Designing a nanobody against a Bacteroidota JAB domain-containing protein

The starting design is a 123-residue nanobody (VHH) that meets its target, a JAB domain-containing protein from Bacteroidota, with all three CDR loops and part of its framework. The structures here are computed, so every effect on binding is a prediction, not a measurement.

Target sequence: MQLKLDQYDILIHPEPLAILEKFTQNKPKLPEAGGVILGKIIDGQINITKLSVPTPLDRCSRTNFERHKTSAQIILDYEFYNSNGQTVYLGEWHTHPEPFPTPSGTDLKMIDSQFRNNDLRTDFLLLVIKGTSGMYLRMVNNKGFRELRLTL

Starting nanobody: QVQLVESGGGLVQAGGSLRLSCAASGATVSDYTATWFRQAPGKEREFVAAVLQFTGKTTYLPSVKGRFTISRDNAKNTVYLQMSSLKPEDTAVYYCGGMQIVSSRGFGFYFYWGQGTQVTVSS

In silico complex, binder last:
């Protein structure tokens, strides 16, 4: 999936898209899912190449997801090692049970705060929220923020 | 607040050796994946070496593999980059870094950076 956001071209690879679809909260009992977004920048294009998936060590409910930090660190380290440092942390993803997801005020405060308080490998952070019929994408960078709302 | 402070840079002749140090405070070096990057004038910052938190495995930029060695000294809370067989193309500002997931909530990922130390390799 090719997207344009601010000065960046974003390519979401097939495997990340399949993960977003697999964990969509499209039934009343499904818990919130989430994880980290990993990828690399090639010729100025942001390539989202991996999403971490929920594990039994995570804590989740219908409306909350807490990814296990040791598991997330191991996945980050594995992808970084296997790419000789090219595949890096790009942000976080999670699901919402509504068709067209809207980030909470807490989600927005967290991404803004993390961007301001970190020297990142990249000059941006991403938030991806998958709803049942759509997807929300937010980027925070040194010029502020941009967002996209997509029907899938 | 995590601080990383590099030292040990300088001027060295081709074929020579240097050891860079990265002293950490506010974090324990065994609790994050430690890295080195470098930036030559007019170029983008490039990955040089890493030592993984949990496995202790190392990975290197292909052009420095066999010449550079990254290591951790937990007692001194310090990461090292031992550089040998230095070449003029190794001339750069070298930055130590660290990658750590510190929270299960939200954006609990941190990348720590040092201020950089200059390495100049004369021919």
């Amino acid at each position: 999936m090719q997207l344009k956001l601010d000065q960046y071209d974003i390519l979401i690879h097939p495997e990340p898209l399949a993960i977003l679809e697999k964990f969509t909260q499209n039934k009343p009992k499904l818990p919130e899912a989430g994880g980290v977004i990993l990828g690399k920048i090639i010729d100025g294009q942001i390539n989202i190449t991996k999403l971490s998936v929920p594990t039994p060590l995570d804590r989740c409910s219908r409306t909350n997801f807490e990814r296990h930090k040791t598991s997330a660190q191991i996945i980050l380290d594995y992808e970084f090692y296997n790419s000789n440092g090219q595949t890096v942390y790009l942000g976080e993803w999670h699901t919402h049970p509504e068709p067209f997801p809207t980030p909470s005020g807490t989600d927005l405060k967290m991404i803004d705060s993390q961007f301001r308080n970190n020297d990142l490998r990249t000059d941006f952070l991403l938030l991806v929220i998958k709803g049942t019929s759509g997807m929300y994408l937010r980027m925070v960078n040194n010029k502020g923020f941009r967002e996209l709302r997509l029907t899938l | 607040q995590v601080q990383l402070v590099e030292s040990g840079g300088g001027l060295v002749q081709a074929g020579g050796s240097l050891r860079l140090s990265c002293a950490a405070s506010g974090a324990t070096v065994s609790d994050y994946t430690a890295t080195w990057f470098r930036q030559a004038p007019g170029k983008e910052r490039e990955f040089v070496a890493a030592v993984l938190q949990f496995t202790g495995k190392t990975t290197y930029l292909p052009s420095v593999k066999g010449r550079f060695t990254i290591s951790r000294d937990n007692a001194k809370n310090t990461v090292y980059l031992q550089m040998s067989s230095l070449k003029p193309e190794d001339t750069a500002v070298y930055y130590c870094g660290g990658m750590q997931i510190v929270s299960s909530r939200g954006f609990g990922f941190y990348f720590y950076w040092g201020q950089g130390t200059q390495v100049t390799v004369s021919s």

Numbering runs sequentially along each chain, not by an antibody scheme, and residues belong to the nanobody unless marked as the target's.

CDR1, CDR2 and framework Phe47 gather around a helical stretch of the target that carries Asp77, Phe80 and Tyr81. CDR3 runs along the backbone of target Arg67, sets Phe107 among largely nonpolar residues, and returns past the target loop from Asn118 to Arg121. Each step mutates the parent sequence, meaning the best design so far.

1. We look at Phe107 to Asn with Phe111 to Asp, and the prediction is greatly reduced binding. In the parent, Phe107 nestles among target Met110, Ile111, Leu126 and Leu127, while Phe111 lies against target Arg121. The variant has no reliable modeled pose. Small, polar Asn is probably a poor substitute in such greasy surroundings, although the two mutations are not tested separately.

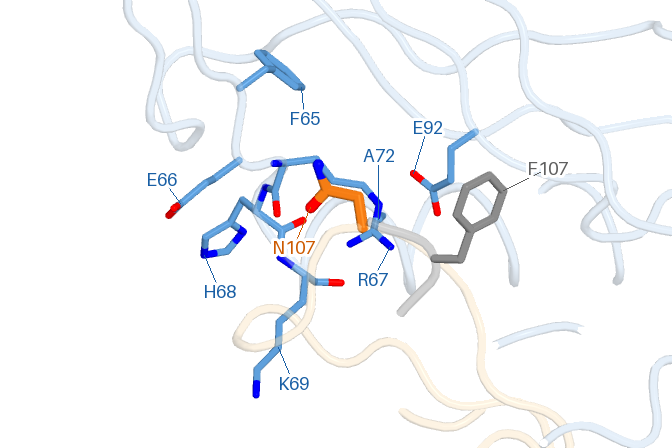
Phe107 to Asn, overlaid on the parent's pose, with the old side chain gray, the new one orange, and target residues including Arg67, His68 and Glu92 blue. Here and below, any dashes link polar atoms that lie close in one sampled model; only those that persist from model to model count as bonds in the text.

2. It would seem that Gln100 to Ser with Phe109 to Tyr leaves predicted affinity lower. Position 100 only grazes target Gln73 either way, and Tyr109 keeps the ring's contacts with target Leu76, Tyr89 and Leu120. Elsewhere, Ser104 stops packing against target Glu66. The added hydroxyl may be costly to bury, but the contacts give no clear explanation.

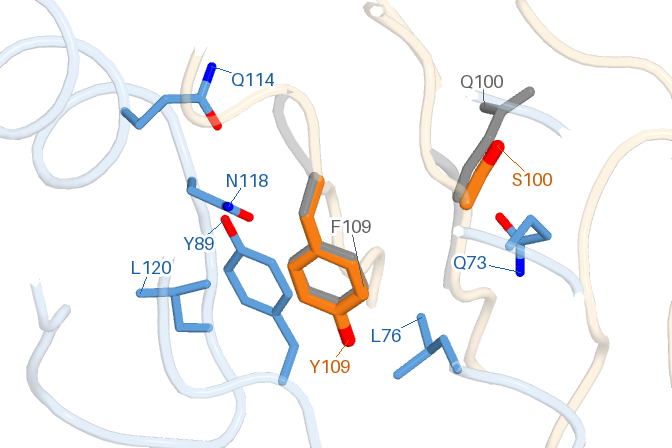
Phe109 to Tyr and Gln100 to Ser, with target Gln73, Leu76, Tyr89 and Leu120.

3. With Leu52 to Arg and Val102 to Asp, binding is expected to decrease relative to the parent sequence. Leu52 rests on target Asp77 and Tyr81, whereas Arg52, in a changed pose, only brushes target Tyr78 and Asn82. Val102 skims target Lys69, and Asp102 finds no lasting partner. Placing a positive charge near an acidic residue evidently does not guarantee a salt bridge.

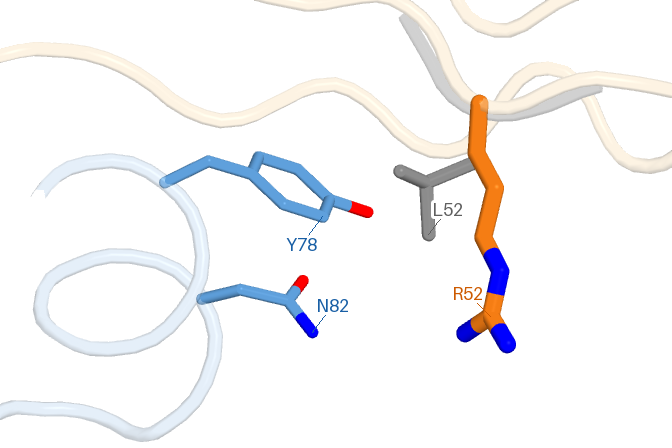
Leu52 to Arg near target Tyr78 and Asn82, with the parent overlaid on the new pose.

4. Introducing Arg105 to Ile is predicted to lower binding. Ile still touches target Glu66 but cannot form the salt bridge that Arg makes with it, and Ala50 also loses contact with target Phe80. The missing charge pair is the likeliest cause.

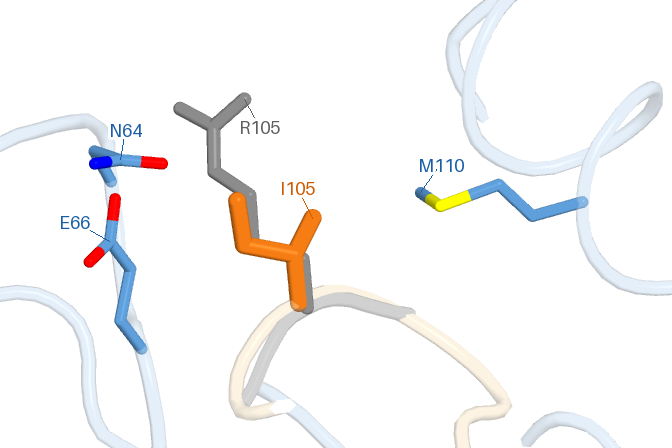
Arg105 to Ile, with target Asn64, Glu66 and Met110.

5. For Ala50 to Phe with Gly106 to Glu, the predicted call is sharply reduced binding. Ala50 already meets target Phe80, and Gly106 passes close to target Arg67, Glu92 and Met110. No dependable pose emerges. Either larger side chain could crowd the interface, and Glu106 might also be repelled by target Glu92.

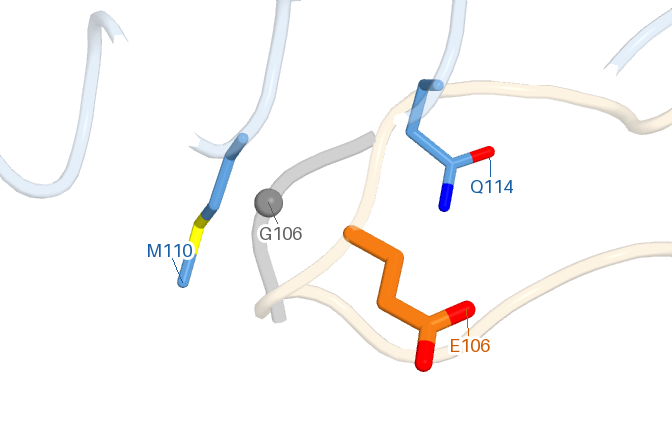
Gly106 to Glu, overlaid on the parent's pose beside target Met110 and Gln114.

6. Met99 to Phe with Tyr110 to Lys appears to leave computed affinity higher. Phe99 gives up a backbone hydrogen bond to target Gln73 but packs against target Leu76 as well as Phe80. Tyr110 leans on target Asn118, which Lys110 scarcely reaches. Elsewhere, the Phe107 backbone gains a hydrogen bond to target Glu92, while Ser104 and Arg105 lose their packing against target Glu66. Fuller coverage of the helix's nonpolar face plausibly helps, though neither mutation is isolated. Both enter the parent sequence.

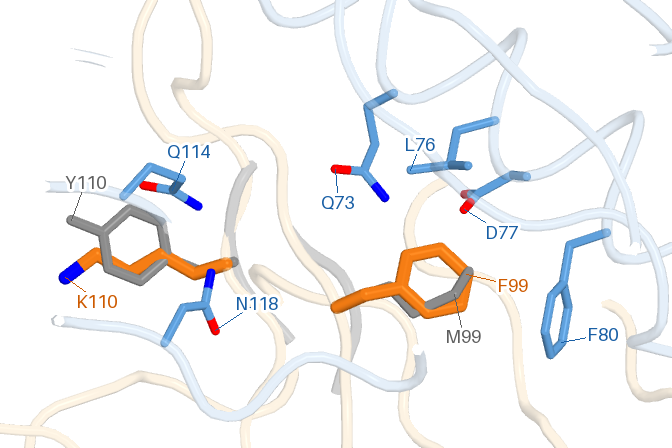
Met99 to Phe and Tyr110 to Lys, with target Leu76, Phe80, Gln114 and Asn118.

7. Once Ala50 to Gln and Phe109 to Val are made, binding is expected to fall far below the parent's. Gln50 loses alanine's contact with target Phe80. Val109 still meets target Leu76 and Tyr89, but loses target Leu120 and the backbone hydrogen bond to target Asn118. Phe37, Phe47 and Leu52 also shed contacts, despite gains elsewhere. Gln may be too long for its site, and Val too short.

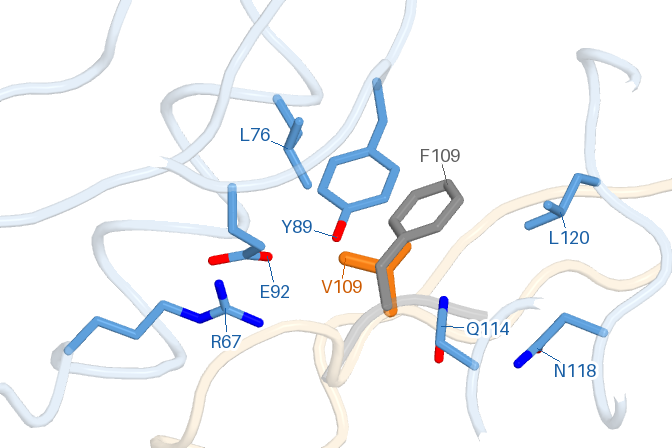
Phe109 to Val, with target Leu76, Tyr89, Asn118 and Leu120.

8. Introducing Ser104 to Leu lowers modeled binding greatly. The backbone pairing with target Arg67 survives, but the serine hydroxyl's hydrogen bond to that residue's backbone is gone. Leu packs against target Lys69 instead, and neither this nor new contacts elsewhere compensate. This single mutation suggests that position 104 needs a compact, hydrogen-bonding side chain.

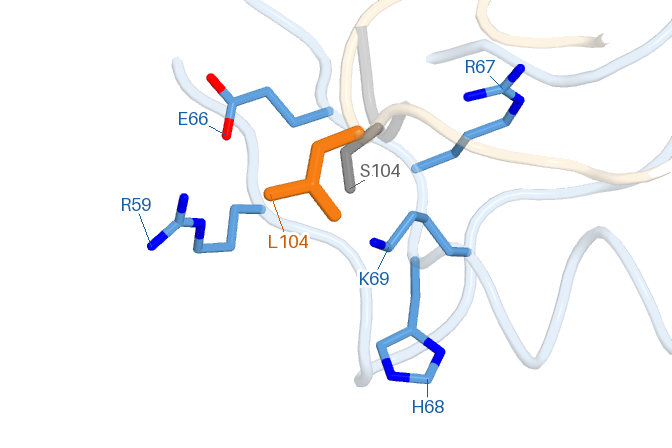
Ser104 to Leu, with target Glu66, Arg67 and Lys69.

9. We look at Ala50 to Arg with Ser104 to Leu, and the prediction is much weaker binding. The variant cannot be placed with confidence. Leu104 is already damaging alone, and a long, charged Arg probably fits poorly where Ala50 meets target Phe80, but its share of the loss is unknown.

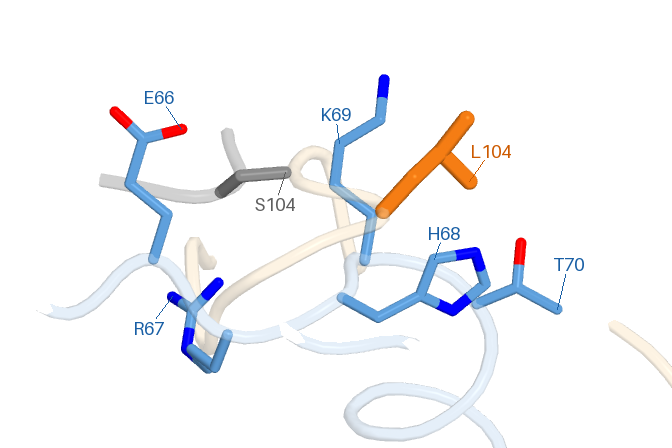
Ser104 to Leu, overlaid on the parent's pose along target Glu66 through Thr70.

10. It would seem that Phe54 to Asn with Phe99 to Ser leaves predicted affinity far lower. In the parent, Phe54 covers target Thr70, Gln73 and Ile74, and Phe99 covers target Leu76 and Phe80. The variant has no trustworthy pose, presumably because two small polar groups cannot replace that packing along the helix.

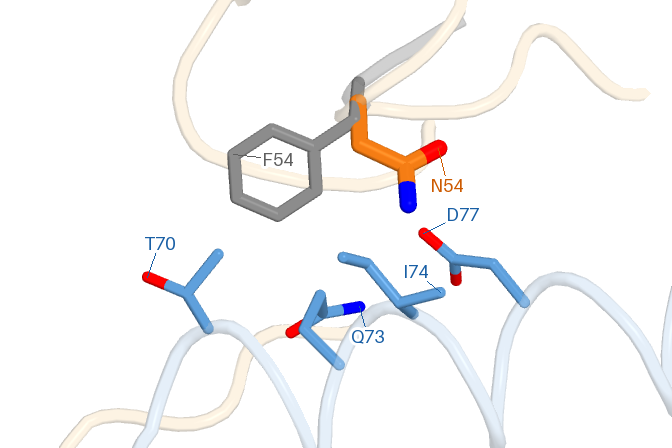
Phe54 to Asn, with target Thr70, Gln73, Ile74 and Asp77.

11. With Phe99 to Val and Phe111 to Tyr, binding is expected to decrease steeply. There is no reliable pose to inspect. Val is nonpolar but may be too short to span target Leu76 and Phe80 as Phe99 does. The hydroxyl added to the ring beside target Arg121 could also contribute.

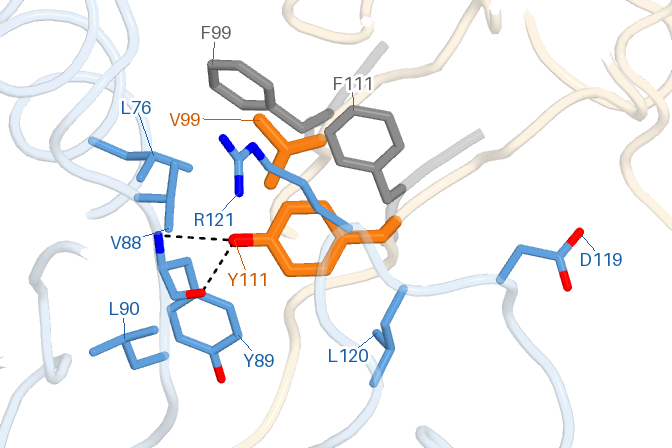
Phe111 to Tyr and Phe99 to Val, with target Leu76, Tyr89, Leu120 and Arg121.

12. Introducing Ser104 to Asp with Gly106 to Pro is predicted to raise binding. Asp104 keeps the backbone pairing with target Arg67, and the side-chain hydrogen bond moves to the backbone of target Lys69, despite the like charge of target Glu66 nearby. Pro106 packs against target Met110, which glycine only grazes, and may stiffen the loop. The backbones of Arg105 and Gly108 gain hydrogen bonds to target Arg67, and Lys110 gains one to target Asn117, though Ile101 loses target Leu76. The credit belongs to the pair, and both are carried forward.

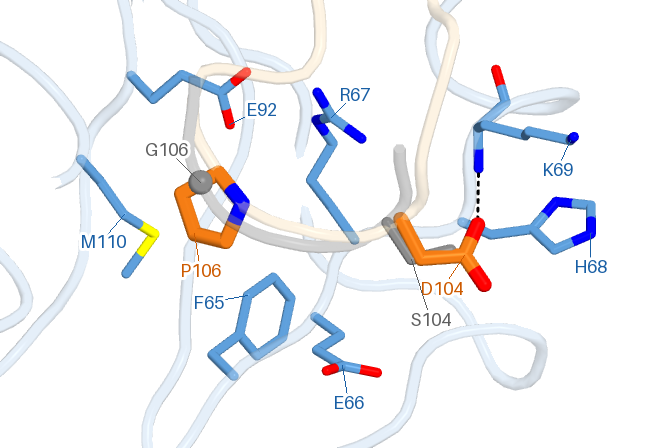
Ser104 to Asp and Gly106 to Pro, with target Glu66, Arg67, Lys69 and Met110.

13. For Phe111 to Glu, the predicted call is enhanced binding. Glu keeps the backbone hydrogen bond to target Asn118 and the packing against target Arg121, then adds contact with target Leu120 and a hydrogen bond to the backbone of target Arg121. No salt bridge appears, so the benefit more likely comes from a polar group engaging the loop's backbone. Farther away, Ile101 regains target Leu76, and Phe54 trades packing against target Thr70 and Gln73 for a backbone hydrogen bond to target Asp77. Glu111 joins the parent sequence.

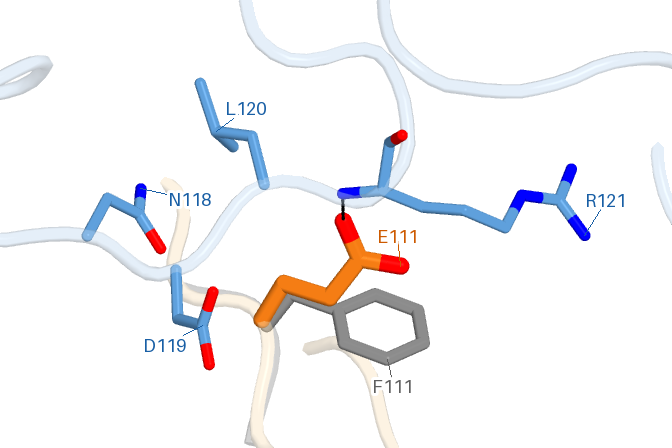
Phe111 to Glu, with target Asn118, Asp119, Leu120 and Arg121.

14. Asp104 to Arg with Gly108 to His appears to leave computed affinity much lower. In the current parent, Asp104 also forms a salt bridge with target Arg59, while the Gly108 backbone bonds to target Arg67. No convincing pose is found. Reversing the charge would break that bridge, and His may not fit where glycine does.

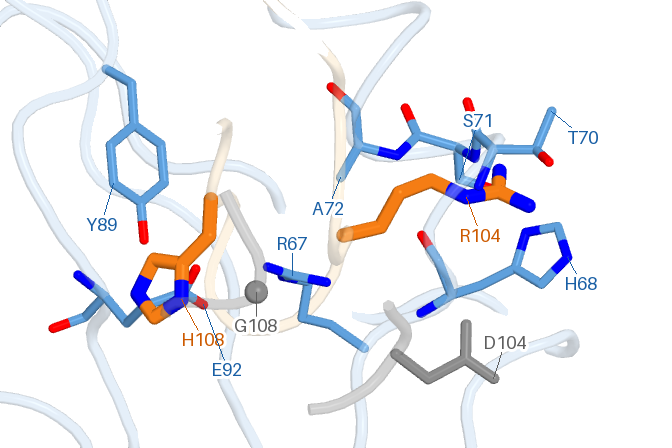
Asp104 to Arg and Gly108 to His, overlaid on the parent's pose near target Arg67, His68, Tyr89 and Glu92.

15. Once Thr59 to Ser and Asp104 to Tyr are made, binding is expected to drop far below the parent's. Thr59 touches target Tyr81 and hydrogen-bonds to target Asn84. The variant's pose is uncertain. Ser retains a hydroxyl, so suspicion falls more on bulky Tyr104, in line with the Leu and Arg variants at that position.

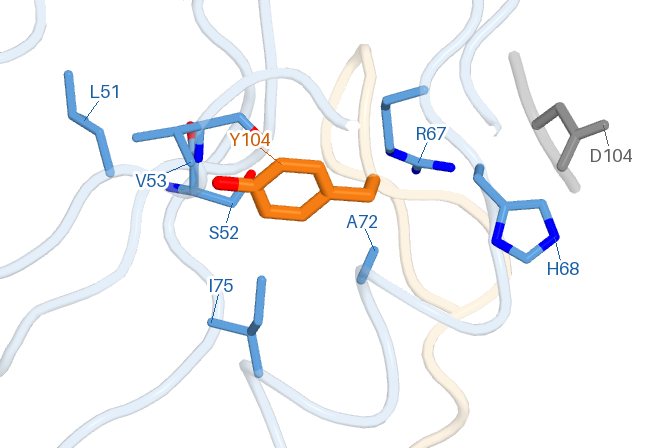
Asp104 to Tyr, overlaid on the parent's pose near target Val53, Arg67, His68 and Ala72.

16. Introducing Phe99 to Tyr with Ile101 to Arg lowers modeled binding severely. Ile101 fits among target Lys69, Ala72, Gln73, Leu76 and Tyr89, next to the patch under Phe99. Without a dependable pose, we can only infer that a charge and an extra hydroxyl suit this close, largely nonpolar packing poorly.

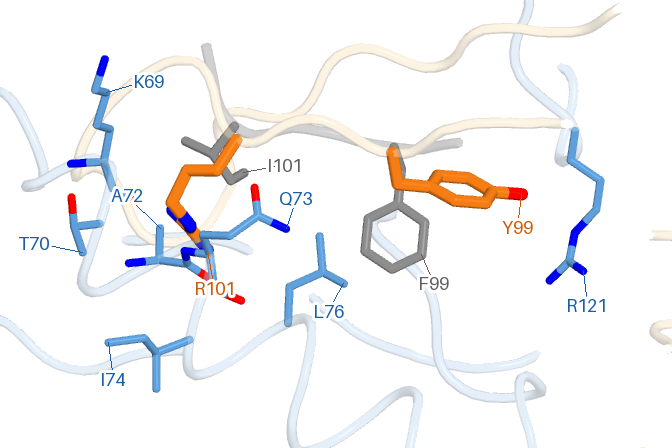
Ile101 to Arg and Phe99 to Tyr, overlaid on the parent's pose near target Lys69, Ala72, Gln73 and Leu76.

17. We look at Leu52 to Val with Ser103 to Arg, and the prediction is greatly reduced binding. Leu52 lies on target Asp77 and Tyr81, and the Ser103 backbone bonds to target Arg67. The variant has no well-defined pose. Val may fall short of the helix, while Arg would bring bulk and positive charge near target Arg67 and Lys69.

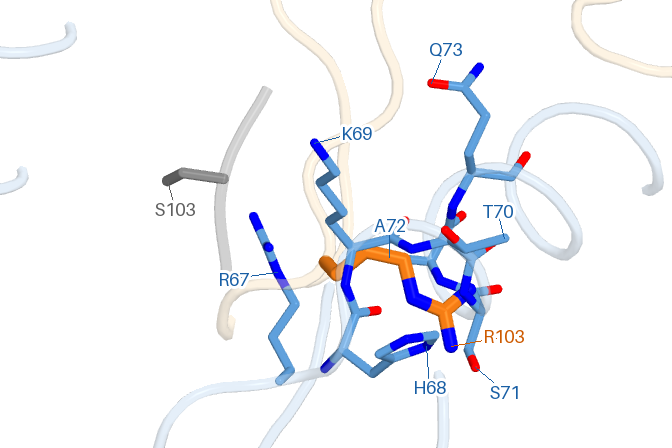
Ser103 to Arg, overlaid on the parent's pose along target Arg67 through Gln73.

The best design is the one from step 13, predicted to bind far better than the start. It carries Met99 to Phe, Ser104 to Asp, Gly106 to Pro, Tyr110 to Lys and Phe111 to Glu.

Final nanobody: QVQLVESGGGLVQAGGSLRLSCAASGATVSDYTATWFRQAPGKEREFVAAVLQFTGKTTYLPSVKGRFTISRDNAKNTVYLQMSSLKPEDTAVYYCGGFQIVSDRPFGFKEYWGQGTQVTVSS

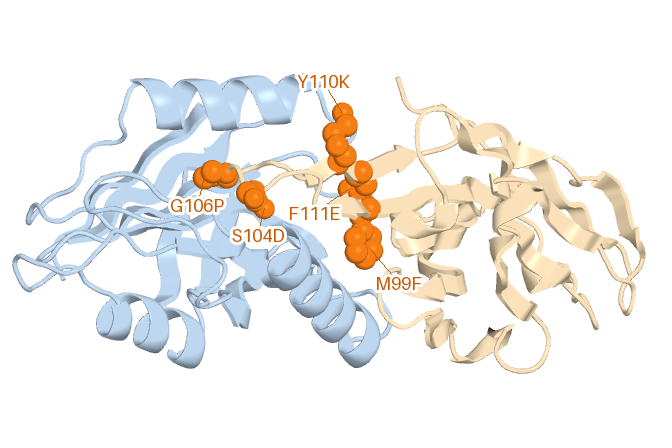
The final complex, with the target pale blue, the nanobody pale orange, and side chains that differ from the start as orange spheres.

What does this target want from a binder? The predictions favor nonpolar anchors in CDR3: Phe99 and Ile101 on the helix around target Leu76, Phe107 against target Met110, Ile111 and Leu125 through Leu127, and Phe109 reaching target Tyr89 and Leu120. Small Ala50 and nonpolar Leu52 and Phe54 extend the helix contact from CDR2. These preferences rest on paired mutations, so each is tentative.

Along the target's loops, the predictions favor polar partners: a short hydrogen-bonding residue at 104, best as Asp alongside Pro106, with Arg at 105 and Glu at 111. They disfavor bulk at 104 and, less certainly, at 50, 103 and 108, as well as shrinking the nonpolar anchors or adding charges or hydroxyls to them.